# Nanobody mutations against an archaeal RNase P protein, trial by trial

The target is ribonuclease P protein component 4 from Candidatus Bathyarchaeota archaeon, and the binder is a nanobody. Residue numbers simply count along each chain as shown.

Target sequence: MGGKLFKEIATEIIRDLLNRAEKIIKEDKDLSLAKRYAKLALDISTKCRIKLSYVSPHIICKKCETIMIPGKTCTIRIRSKRFKHLVITCLVCGRKIRKPVIY

Starting nanobody: EVQLQESGGGLVQAGGSLRLSCAASGSSLPIDIMGWYRQAPGKQREVVAVIHSDLDAYYVDSVKGRFTISRDNAKNTVYLQMNSLKPEDTAVYYCNVIFEDDDDGNEWGKGTLVTVSS

Backbone model:
Amino acid sequence: MGGKLFKEIATEIIRDLLNRAEKIIKEDKDLSLAKRYAKLALDISTKCRIKLSYVSPHIICKKCETIMIPGKTCTIRIRSKRFKHLVITCLVCGRKIRKPVIY
Amino acid sequence: EVQLQESGGGLVQAGGSLRLSCAASGSSLPIDIMGWYRQAPGKQREVVAVIHSDLDAYYVDSVKGRFTISRDNAKNTVYLQMNSLKPEDTAVYYCNVIFEDDDDGNEWGKGTLVTVSS
Repeated sequence: MGGKLFKEIATEIIRDLLNRAEKIIKEDKDLSLAKRYAKLALDISTKCRIKLSYVSPHIICKKCETIMIPGKTCTIRIRSKRFKHLVITCLVCGRKIRKPVIY
Repeated sequence: EVQLQESGGGLVQAGGSLRLSCAASGSSLPIDIMGWYRQAPGKQREVVAVIHSDLDAYYVDSVKGRFTISRDNAKNTVYLQMNSLKPEDTAVYYCNVIFEDDDDGNEWGKGTLVTVSS
């Protein structure tokens, strides 16, 4: 009873926090607050053993914990040298995040 | 740059299994993605499977359900468990890496030959 329901509740909280972080960034509001929401979502995902990539399309820079919003906090380019993937460059800290394109 | 050493290839009958391994030595840079590629005679090298440092794995359709990629981040080593092998899987298998902060990629190693007989 507790484990499955607990994960479902935690998943909804994670999604809400990330949606709030996204809205703050898109509205050019307090970056520090957006980072706090993203960090809390990450902490919950770790404690509840929920893989963030399975529950949300959002990407969070692991170095600076900023949610990656194209045109605001990151840029995106496509690379194909080894295989097709996206390279997301964090505009806050410069870290690159590589996402394979699904086959 | 790192040196890549593939191993575990060999001759196996159709339906058989092989486990490949590849160590990336000499690395001072964090490795984001490790992957397996293969090149059959007369064909271009193609991706088989890749795995992130967070252990998310991705496969081409032709190997899904038969191959399993894994990695050991402490050893900078990537593995490919190949089950239910088919003659079409015959190729030289290569590993390669993509670093977190370097776009240029690494040179290819010598590879390891996998031959699947019918």

Every structure and every binding result below is computed by a model; nothing here was measured at the bench.

## Trial 1: Ser53Asp

The first template is the starting nanobody. Ser53 sits in CDR2 and has no steady contact with the target. The mutation swaps a small polar side chain for a negatively charged one.

The verdict on Ser53Asp is improved binding, as predicted, so Asp53 joins the template. The new residue has no steady target contact either, so the contacts don't explain the gain. One plausible inference is general charge attraction, since the target surface nearby is rich in lysine and arginine.

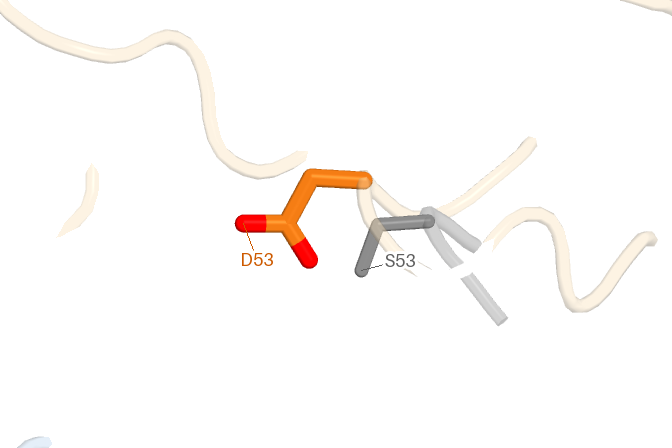
Close-up of Ser53Asp, with the old side chain in gray and the new one in orange; no target residue is close enough to be drawn. Each close-up shows one of several predicted models, with close polar atoms joined by dashes; the text follows the consensus of the predictions, so the two can differ.

## Trial 2: Ile98Tyr, Phe99Trp and Gly105Val

All three positions are in CDR3. In the template, Ile98 packs against the target's Arg82, Phe83 and Arg98. Phe99 hydrogen-bonds to Arg98 through its own backbone, and Gly105 makes only slight contact with Arg82.

Predicted binding after Ile98Tyr, Phe99Trp and Gly105Val is much weaker, and the template stays as it was. The model finds no placement it trusts, so there are no new contacts to read. All three side chains get bulkier, and my guess is that the loop can't absorb that much extra size. The trial can't say which mutation matters most.

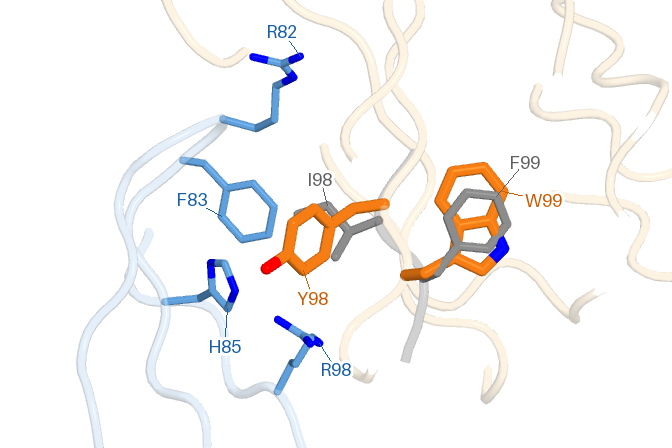
Close-up of Ile98Tyr and Phe99Trp, with the variant laid onto the earlier design's pose near the target's Arg82, Phe83, His85 and Arg98.

## Trial 3: His52Lys, Asp56Trp and Tyr58Val

These are three CDR2 positions. The side chain of His52 hydrogen-bonds to the backbone of the target's Arg98 and packs on Arg98 and Pro100. Asp56 forms a salt bridge with Lys51, and Tyr58 packs on Pro100.

In terms of binding, this triple mutation is predicted to be a big step backward from the template, which is kept. Lys52 retains the hydrogen bond but loses the packing, Trp56 finds no steady partner, and Val58 shifts to Ile102. Elsewhere, the binder's Asp103 gains a backbone hydrogen bond to Arg79, while Asp54 loses its salt bridge with Lys62. A likely factor is charge: the binder loses an acid and gains a base while facing a basic surface.

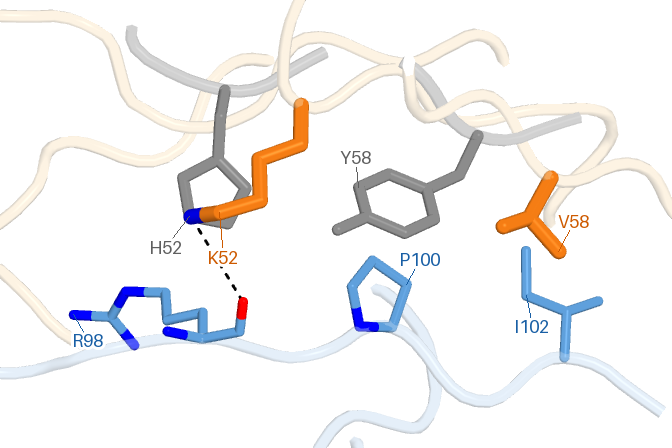
Close-up of His52Lys and Tyr58Val beside the target's Arg98, Pro100 and Ile102.

## Trial 4: Asp56Gly, Tyr58Glu and Asp101Glu

Two CDR2 positions change along with one in CDR3. Asp56 has its salt bridge with the target's Lys51, Tyr58 packs on Pro100, and Asp101 pairs with Lys96.

The verdict on Asp56Gly, Tyr58Glu and Asp101Glu is strongly reduced binding, according to the model, and the template doesn't change. No reliable pose comes back, so the fate of each contact is unknown. Putting a charged glutamate where an aromatic ring rested on a proline is a plausible problem, though the other two mutations could share the blame.

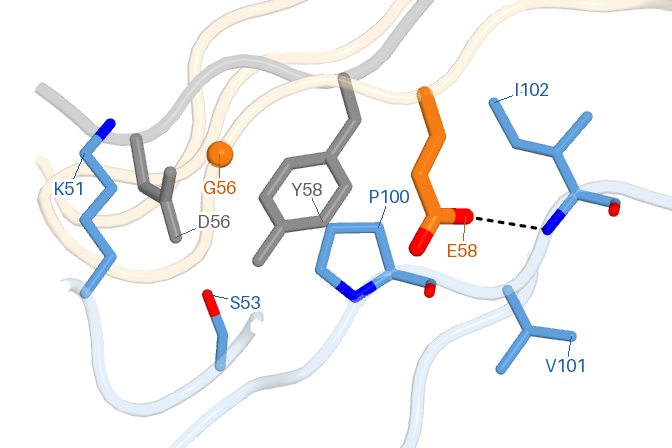
Close-up of Tyr58Glu and Asp56Gly, with the target's Lys51, Ser53, Pro100, Val101 and Ile102.

## Trial 5: Asp32Phe and His52Asn

Asp32, in CDR1, forms a salt bridge with the target's Arg98. His52, in CDR2, reaches the same residue, with a side-chain hydrogen bond to its backbone and packing on both Arg98 and Pro100.

Binding after Asp32Phe and His52Asn is predicted to be far weaker, so the template carries on unaltered. Again the model can't place the variant with confidence. Phenylalanine has no charge to offer an arginine, and asparagine is smaller than histidine, so both may cost something around Arg98. The pair was tested together, which leaves their shares unknown.

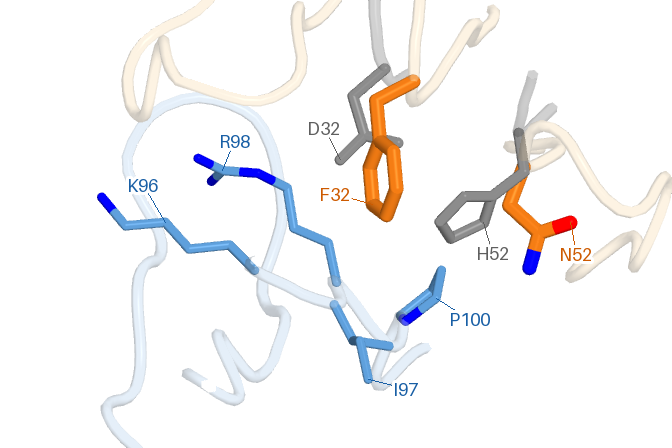
Close-up of Asp32Phe and His52Asn, with the target's Lys96, Ile97, Arg98 and Pro100.

## Trial 6: His52Phe

This is a single mutation at the same CDR2 histidine, with the same hydrogen bond to the backbone of Arg98 and the same packing on Arg98 and Pro100.

In terms of binding, His52Phe is a predicted step backward from the template, which keeps its histidine. Phe52 packs widely, on the target's Phe83, Arg98, Lys99 and Pro100. The binder's Asp32 and Ile33 also pick up packing, on Arg98 and His85. But Val50 loses Pro100 and Ile102, and Asp54 trades Lys62 for Lys99. The likely reason is that phenylalanine can't make the lost hydrogen bond, and its extra packing doesn't compensate.

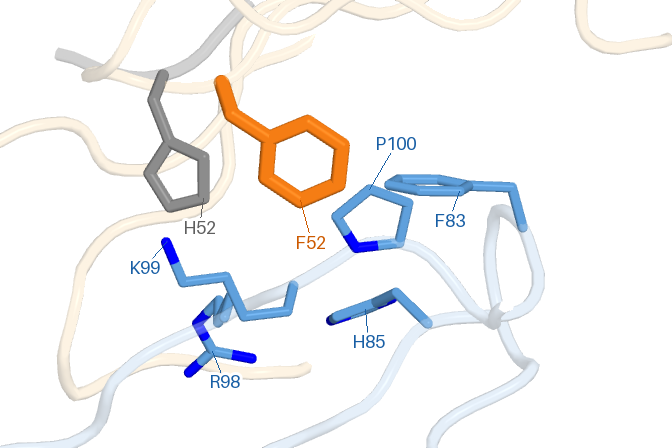
Close-up of His52Phe among the target's Phe83, His85, Arg98, Lys99 and Pro100.

## Trial 7: Ile33Leu, Ile98Leu and Asp103Gly

Ile33, in CDR1, packs on the target's Phe83 and Arg98. Ile98, in CDR3, packs on those two and on Arg82. Asp103, also in CDR3, makes salt bridges with Arg77, Arg79 and Arg98 and packs on Arg79.

The verdict on Ile33Leu, Ile98Leu and Asp103Gly is essentially unchanged binding in the prediction, and the template stays put. Leu33 adds Pro100 to its contacts, Leu98 lets go of Arg98, and Gly103 keeps only a backbone hydrogen bond to Arg79. The binder's Tyr37 gains packing on Phe83, Val47 gains Ile102, and Asp53 gains a salt bridge with Lys62, while His52 loses Pro100. Perhaps these gains offset the lost charge at position 103.

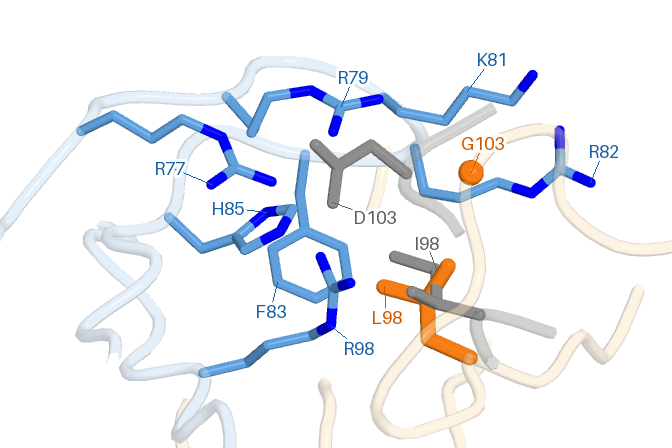
Close-up of Ile98Leu and Asp103Gly, with target residues including Arg77, Arg79, Arg82, Phe83 and Arg98.

## Trial 8: Ile33Leu, Tyr58His and Glu100Gln

Ile33 packs on the target's Phe83 and Arg98, and Tyr58 packs on Pro100. Glu100, in CDR3, has a salt bridge with Arg95 plus a hydrogen bond from its backbone to Arg98.

Binding after Ile33Leu, Tyr58His and Glu100Gln is predicted to be stronger, and all three mutations enter the template. Leu33 packs on Arg98, and His58 covers both Pro100 and Ile102. Gln100 gives up the salt bridge but packs on Arg95, adds a side-chain hydrogen bond to the backbone of Lys96, and keeps its backbone bond to Arg98. Tyr37, Val47 and Asp53 make the same gains as in the previous trial. Glutamine's ability to hydrogen-bond without a charge may help, but the credit belongs to the set.

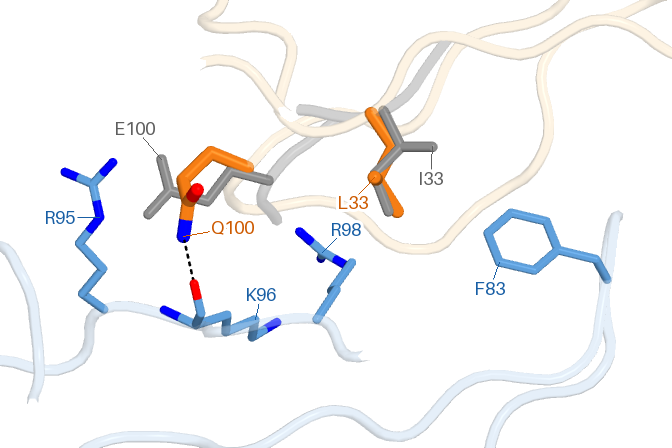
Close-up of Glu100Gln and Ile33Leu beside the target's Phe83, Arg95, Lys96 and Arg98.

## Trial 9: His58Ile and Asn96Trp

The new His58 packs on the target's Pro100 and Ile102. Asn96, in CDR3, packs on Arg82.

In terms of binding, His58Ile with Asn96Trp is predicted to be a large step backward from the template, which is retained. The model offers no dependable pose. Tryptophan is far larger than asparagine, so crowding near Arg82 is a reasonable suspicion, but the trial doesn't separate it from the change at 58.

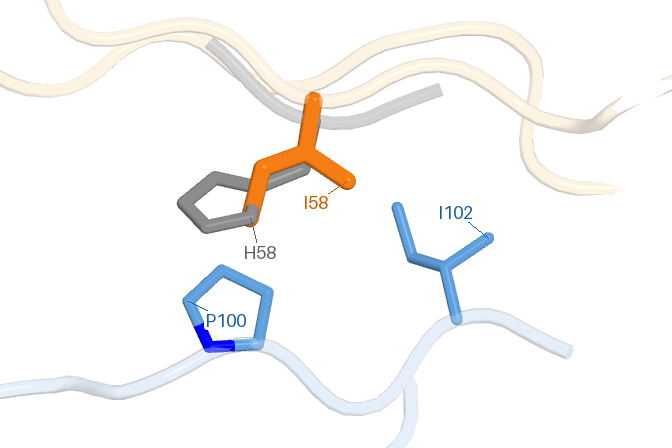
Close-up of His58Ile, with the target's Pro100 and Ile102.

## Trial 10: Tyr59Arg and Asp101Leu

Both residues sit at the edge of things. Tyr59, in CDR2, lightly touches the target's Ile102 and Tyr103, and Asp101, in CDR3, lightly touches Lys96.

The verdict on Tyr59Arg and Asp101Leu is reduced binding, by prediction, so neither is adopted. Arg59 has no steady contact, Leu101 still only grazes Lys96, and the binder settles into a different pose. Such small contacts don't explain much. An added positive charge facing a basic target is one likely contributor.

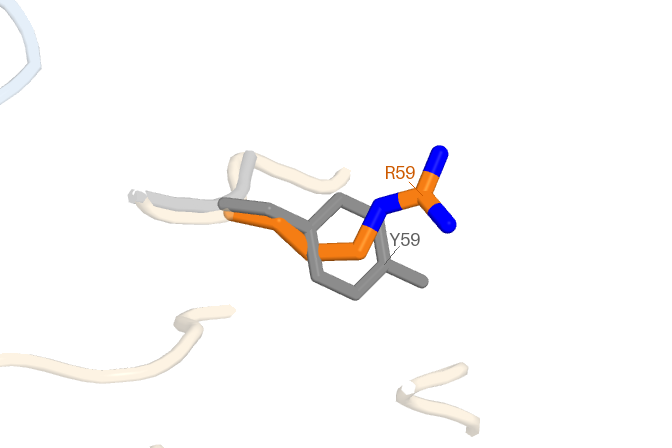
Close-up of Tyr59Arg, with the old binder laid onto the new pose; no target residue is close enough to be drawn.

## Trial 11: Asp56Asn

This single CDR2 mutation removes the charge from Asp56, which has a salt bridge with the target's Lys51.

Binding after Asp56Asn is predicted to be about the same, and the template keeps its aspartate. Asn56 has just a slight contact with Lys51, and Asp53 loses its salt bridge with Lys62. The inference is that the charge pairing with Lys51 contributes little to the predicted binding.

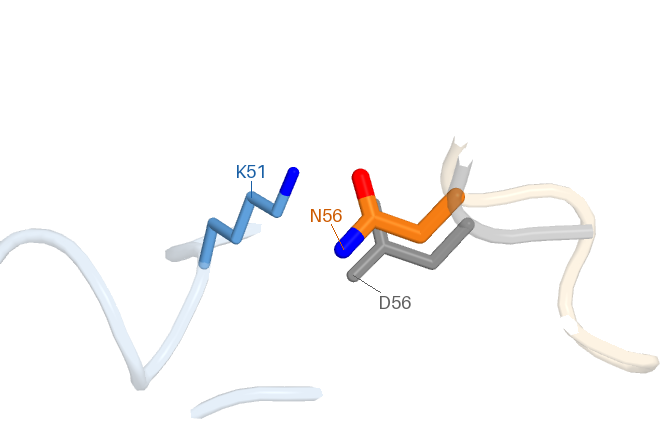
Close-up of Asp56Asn, with the target's Lys51.

## Trial 12: Asp53Gln, His58Lys and Asp103Tyr

Asp53 now has salt bridges with the target's Lys62 and Arg95. His58 packs on Pro100 and Ile102. Asp103 has salt bridges with Arg77 and Arg98, a backbone hydrogen bond to Arg79, and packing on Arg79.

In terms of binding, this trio is a major step backward from the template in the model's estimate, and nothing is carried forward. Gln53 has no steady contact, and Tyr103 only skims Arg82, although Lys58 holds on to both of its partners. Asp32 and Leu33 gain some packing, but His52 loses Pro100, Gln100 loses its packing on Arg95, and Asp61 loses a backbone hydrogen bond with Tyr103 of the target. Removing two acids and adding a base probably suits this basic surface badly.

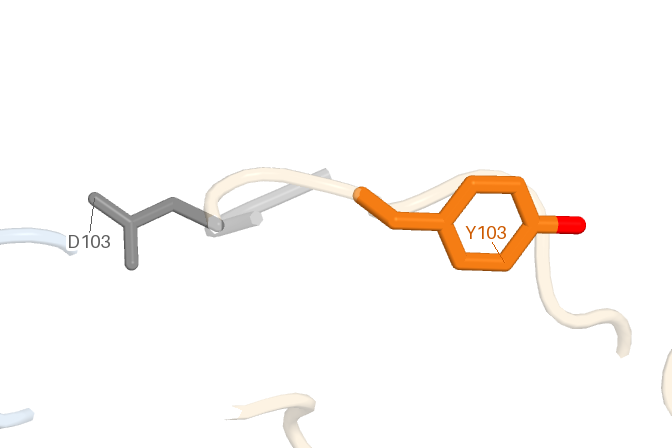
Close-up of Asp103Tyr, with the old binder laid onto the new pose; no target residue is close enough to be drawn.

## Trial 13: Asn96Gln

Asn96, in CDR3, packs on the target's Arg82. Glutamine is the same kind of side chain, only slightly longer.

The verdict on Asn96Gln is unchanged binding, as far as the model can tell, so Asn96 remains in the template. Gln96 packs on Arg82 just as before. Keeping a similar polar group is the likely reason so little happens.

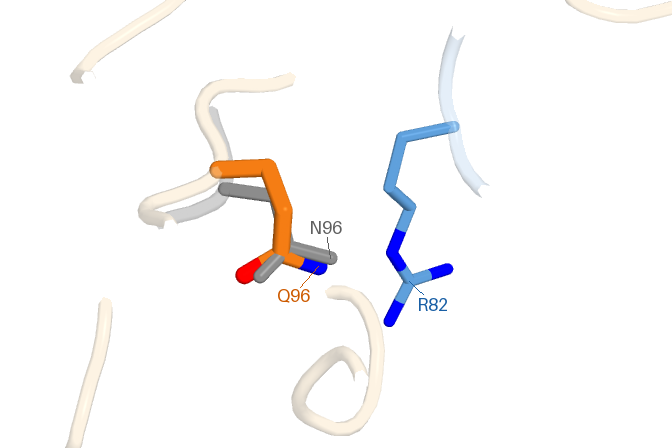
Close-up of Asn96Gln beside the target's Arg82.

## Trial 14: Asp56Glu and Asp101Gln

Asp56, in CDR2, has its salt bridge with the target's Lys51, and Asp101, in CDR3, lightly touches Lys96.

Binding after Asp56Glu and Asp101Gln is predicted to be stronger, and both mutations move into the template. Oddly, Glu56 has no steady contact, and Asp53 loses its salt bridge with Lys62. Gln101 makes light contact with Lys96 and Arg98. These contacts don't account for the gain, and the trial doesn't show which mutation brings it.

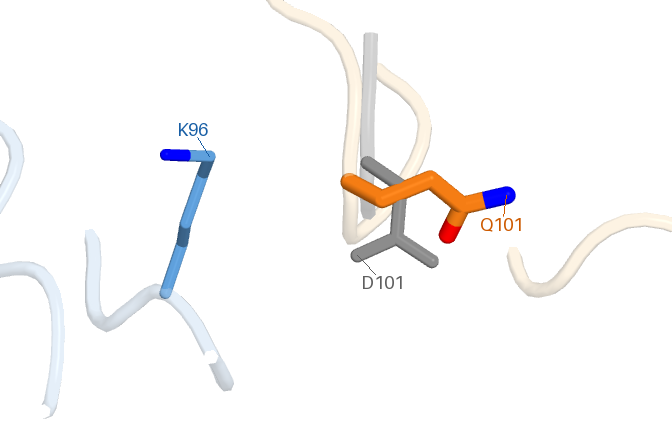
Close-up of Asp101Gln, with the target's Lys96.

## Trial 15: Ile98Leu and Gly105Val

Ile98 packs on the target's Arg82, Phe83 and Arg98, while Gly105 lightly touches Lys81 and Arg82. Both are in CDR3.

In terms of binding, Ile98Leu with Gly105Val is predicted to be a severe step backward from the template, which stands. Leu98 keeps all of its partners, and Val105 even gains a backbone hydrogen bond to Arg82. The damage shows up at Gln100, which loses its contacts with Arg95, Lys96 and Arg98. Valine is bulkier and less flexible than glycine, so it may disturb the loop, though the pair is not separated here.

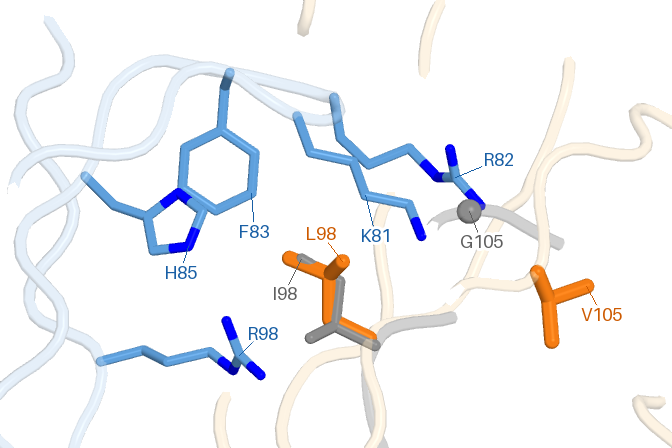
Close-up of Ile98Leu and Gly105Val, with the target's Lys81, Arg82, Phe83, His85 and Arg98.

## Trial 16: Asp53Thr, Phe99Tyr and Gly105Ala

Asp53 has a salt bridge with the target's Arg95. Phe99 has its backbone hydrogen bond to Arg98, and Gly105 lightly touches Lys81 and Arg82.

The verdict on Asp53Thr, Phe99Tyr and Gly105Ala is much reduced binding in the prediction, and the template is left alone. Thr53 has no steady contact, Tyr99 keeps the backbone bond, and Ala105 still makes only light contact. His52, Asp103 and Asn106 gain hydrogen bonds, but Val97 loses one to Arg82, Ile98 loses its packing on Arg82, and Gln100 loses Arg95. Threonine can't replace aspartate's charge, which may be part of the cost.

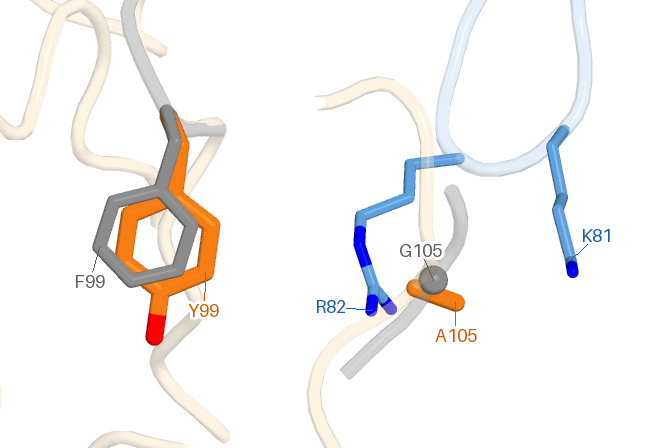
Close-up of Gly105Ala and Phe99Tyr, with the target's Lys81 and Arg82.

## Trial 17: Ile98Thr

Here Ile98 changes alone, giving up its packing on the target's Arg82, Phe83 and Arg98.

Binding after Ile98Thr is predicted to be far weaker, and the template keeps its isoleucine. The binder shifts to a different pose, where Thr98 packs on Gly94 and hydrogen-bonds to Lys96. Threonine is smaller and more polar, so it is probably a poor substitute beside Phe83.

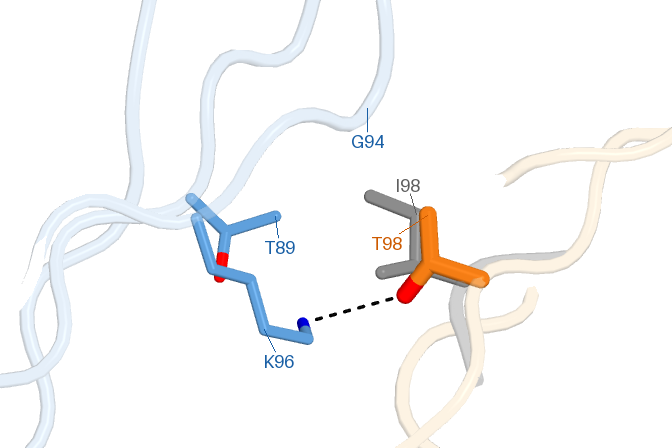
Close-up of Ile98Thr, with the old binder laid onto the new pose and the target's Thr89, Gly94 and Lys96.

## Trial 18: Leu33Thr, Tyr59Leu and Asp102Tyr

Leu33, in CDR1, packs on the target's Phe83 and Arg98. Tyr59 lightly touches Ile102 and Tyr103, and Asp102, in CDR3, lightly touches Arg98.

In terms of binding, this triple mutation is predicted to be a long step backward from the template, and it goes no further. Thr33 and Leu59 have no steady contacts, Tyr102 merely grazes Lys96, and the pose is different. Losing the greasy side chain at 33 is a plausible part of the cost, but the three changes can't be untangled.

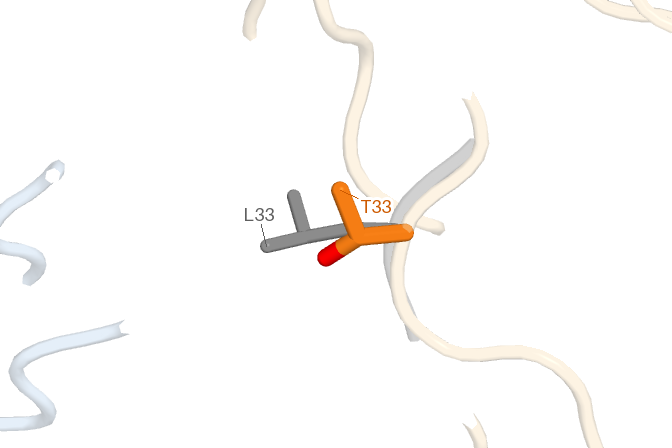
Close-up of Leu33Thr, with the old binder laid onto the new pose; no target residue is close enough to be drawn.

## Trial 19: His52Trp

His52, in CDR2, packs on the target's Pro100 in the current template. Tryptophan is aromatic too, but much larger.

The verdict on His52Trp is sharply reduced binding, again as a prediction, and His52 stays. The model gives no pose worth trusting. Size is the likely culprit, since the space around Pro100 may not take the bigger ring system.

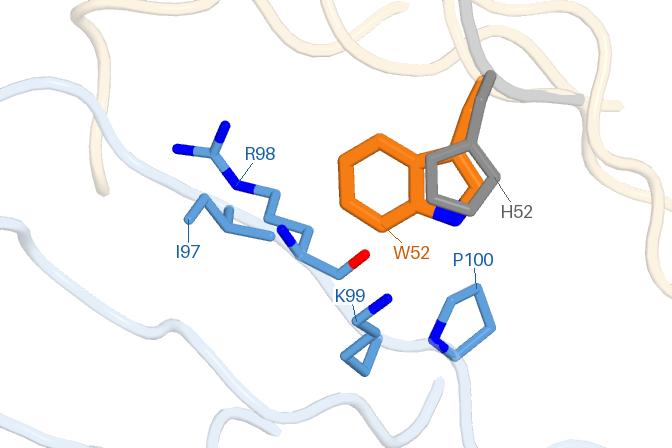
Close-up of His52Trp, with the variant laid onto the earlier design's pose near the target's Ile97, Arg98, Lys99 and Pro100.

## The best design overall

The best design is the template from trial 14, carrying Ile33Leu, Ser53Asp, Asp56Glu, Tyr58His, Glu100Gln and Asp101Gln. It is predicted to bind far better than the starting nanobody, though the model is only moderately confident in its interface.

Final nanobody: EVQLQESGGGLVQAGGSLRLSCAASGSSLPIDLMGWYRQAPGKQREVVAVIHDDLEAHYVDSVKGRFTISRDNAKNTVYLQMNSLKPEDTAVYYCNVIFQQDDDGNEWGKGTLVTVSS

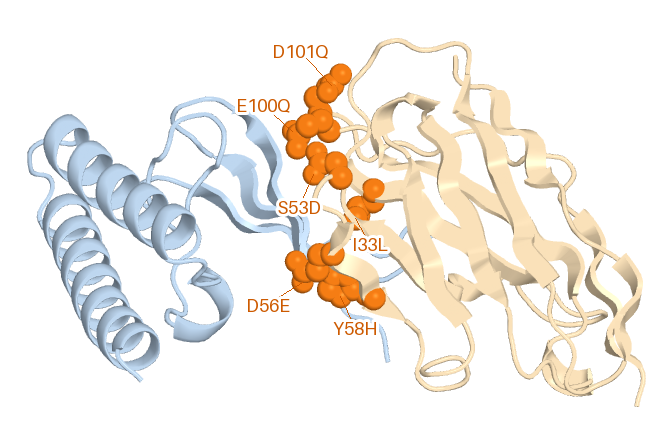
The whole final complex, with the target in pale blue, the binder in pale orange, and the side chains that differ from the start as orange spheres.

## What this target wants from a binder

The predictions favor a greasy center ringed by acidic and polar groups. Ile98 is the central anchor, against the target's Arg82, Phe83 and Arg98. Threonine alone fails there, while leucine appears in one neutral set and one failing set. Position 33 also wants a greasy side chain, and leucine serves well in the sets that include it.

Histidine is the best choice tried at 52. Phenylalanine and tryptophan each do worse alone, and lysine and asparagine appear only in losing combinations. At 58, histidine belongs to a winning set, while valine, glutamate, isoleucine and lysine all sit in losing ones.

The target's lysines and arginines favor acids on the binder, most clearly Asp53. Asp32 and Asp103 look useful as well, though glycine at 103 is tolerated in one combination. More acid is not always better, because glutamine at 100 and 101 comes with gains. Position 56 is forgiving of asparagine, and a modest polar residue is enough at 96.

What to avoid is extra positive charge facing this basic surface, and bulk at 52. Gly105 is best left alone too: every set that replaces it loses badly, although none tests it by itself.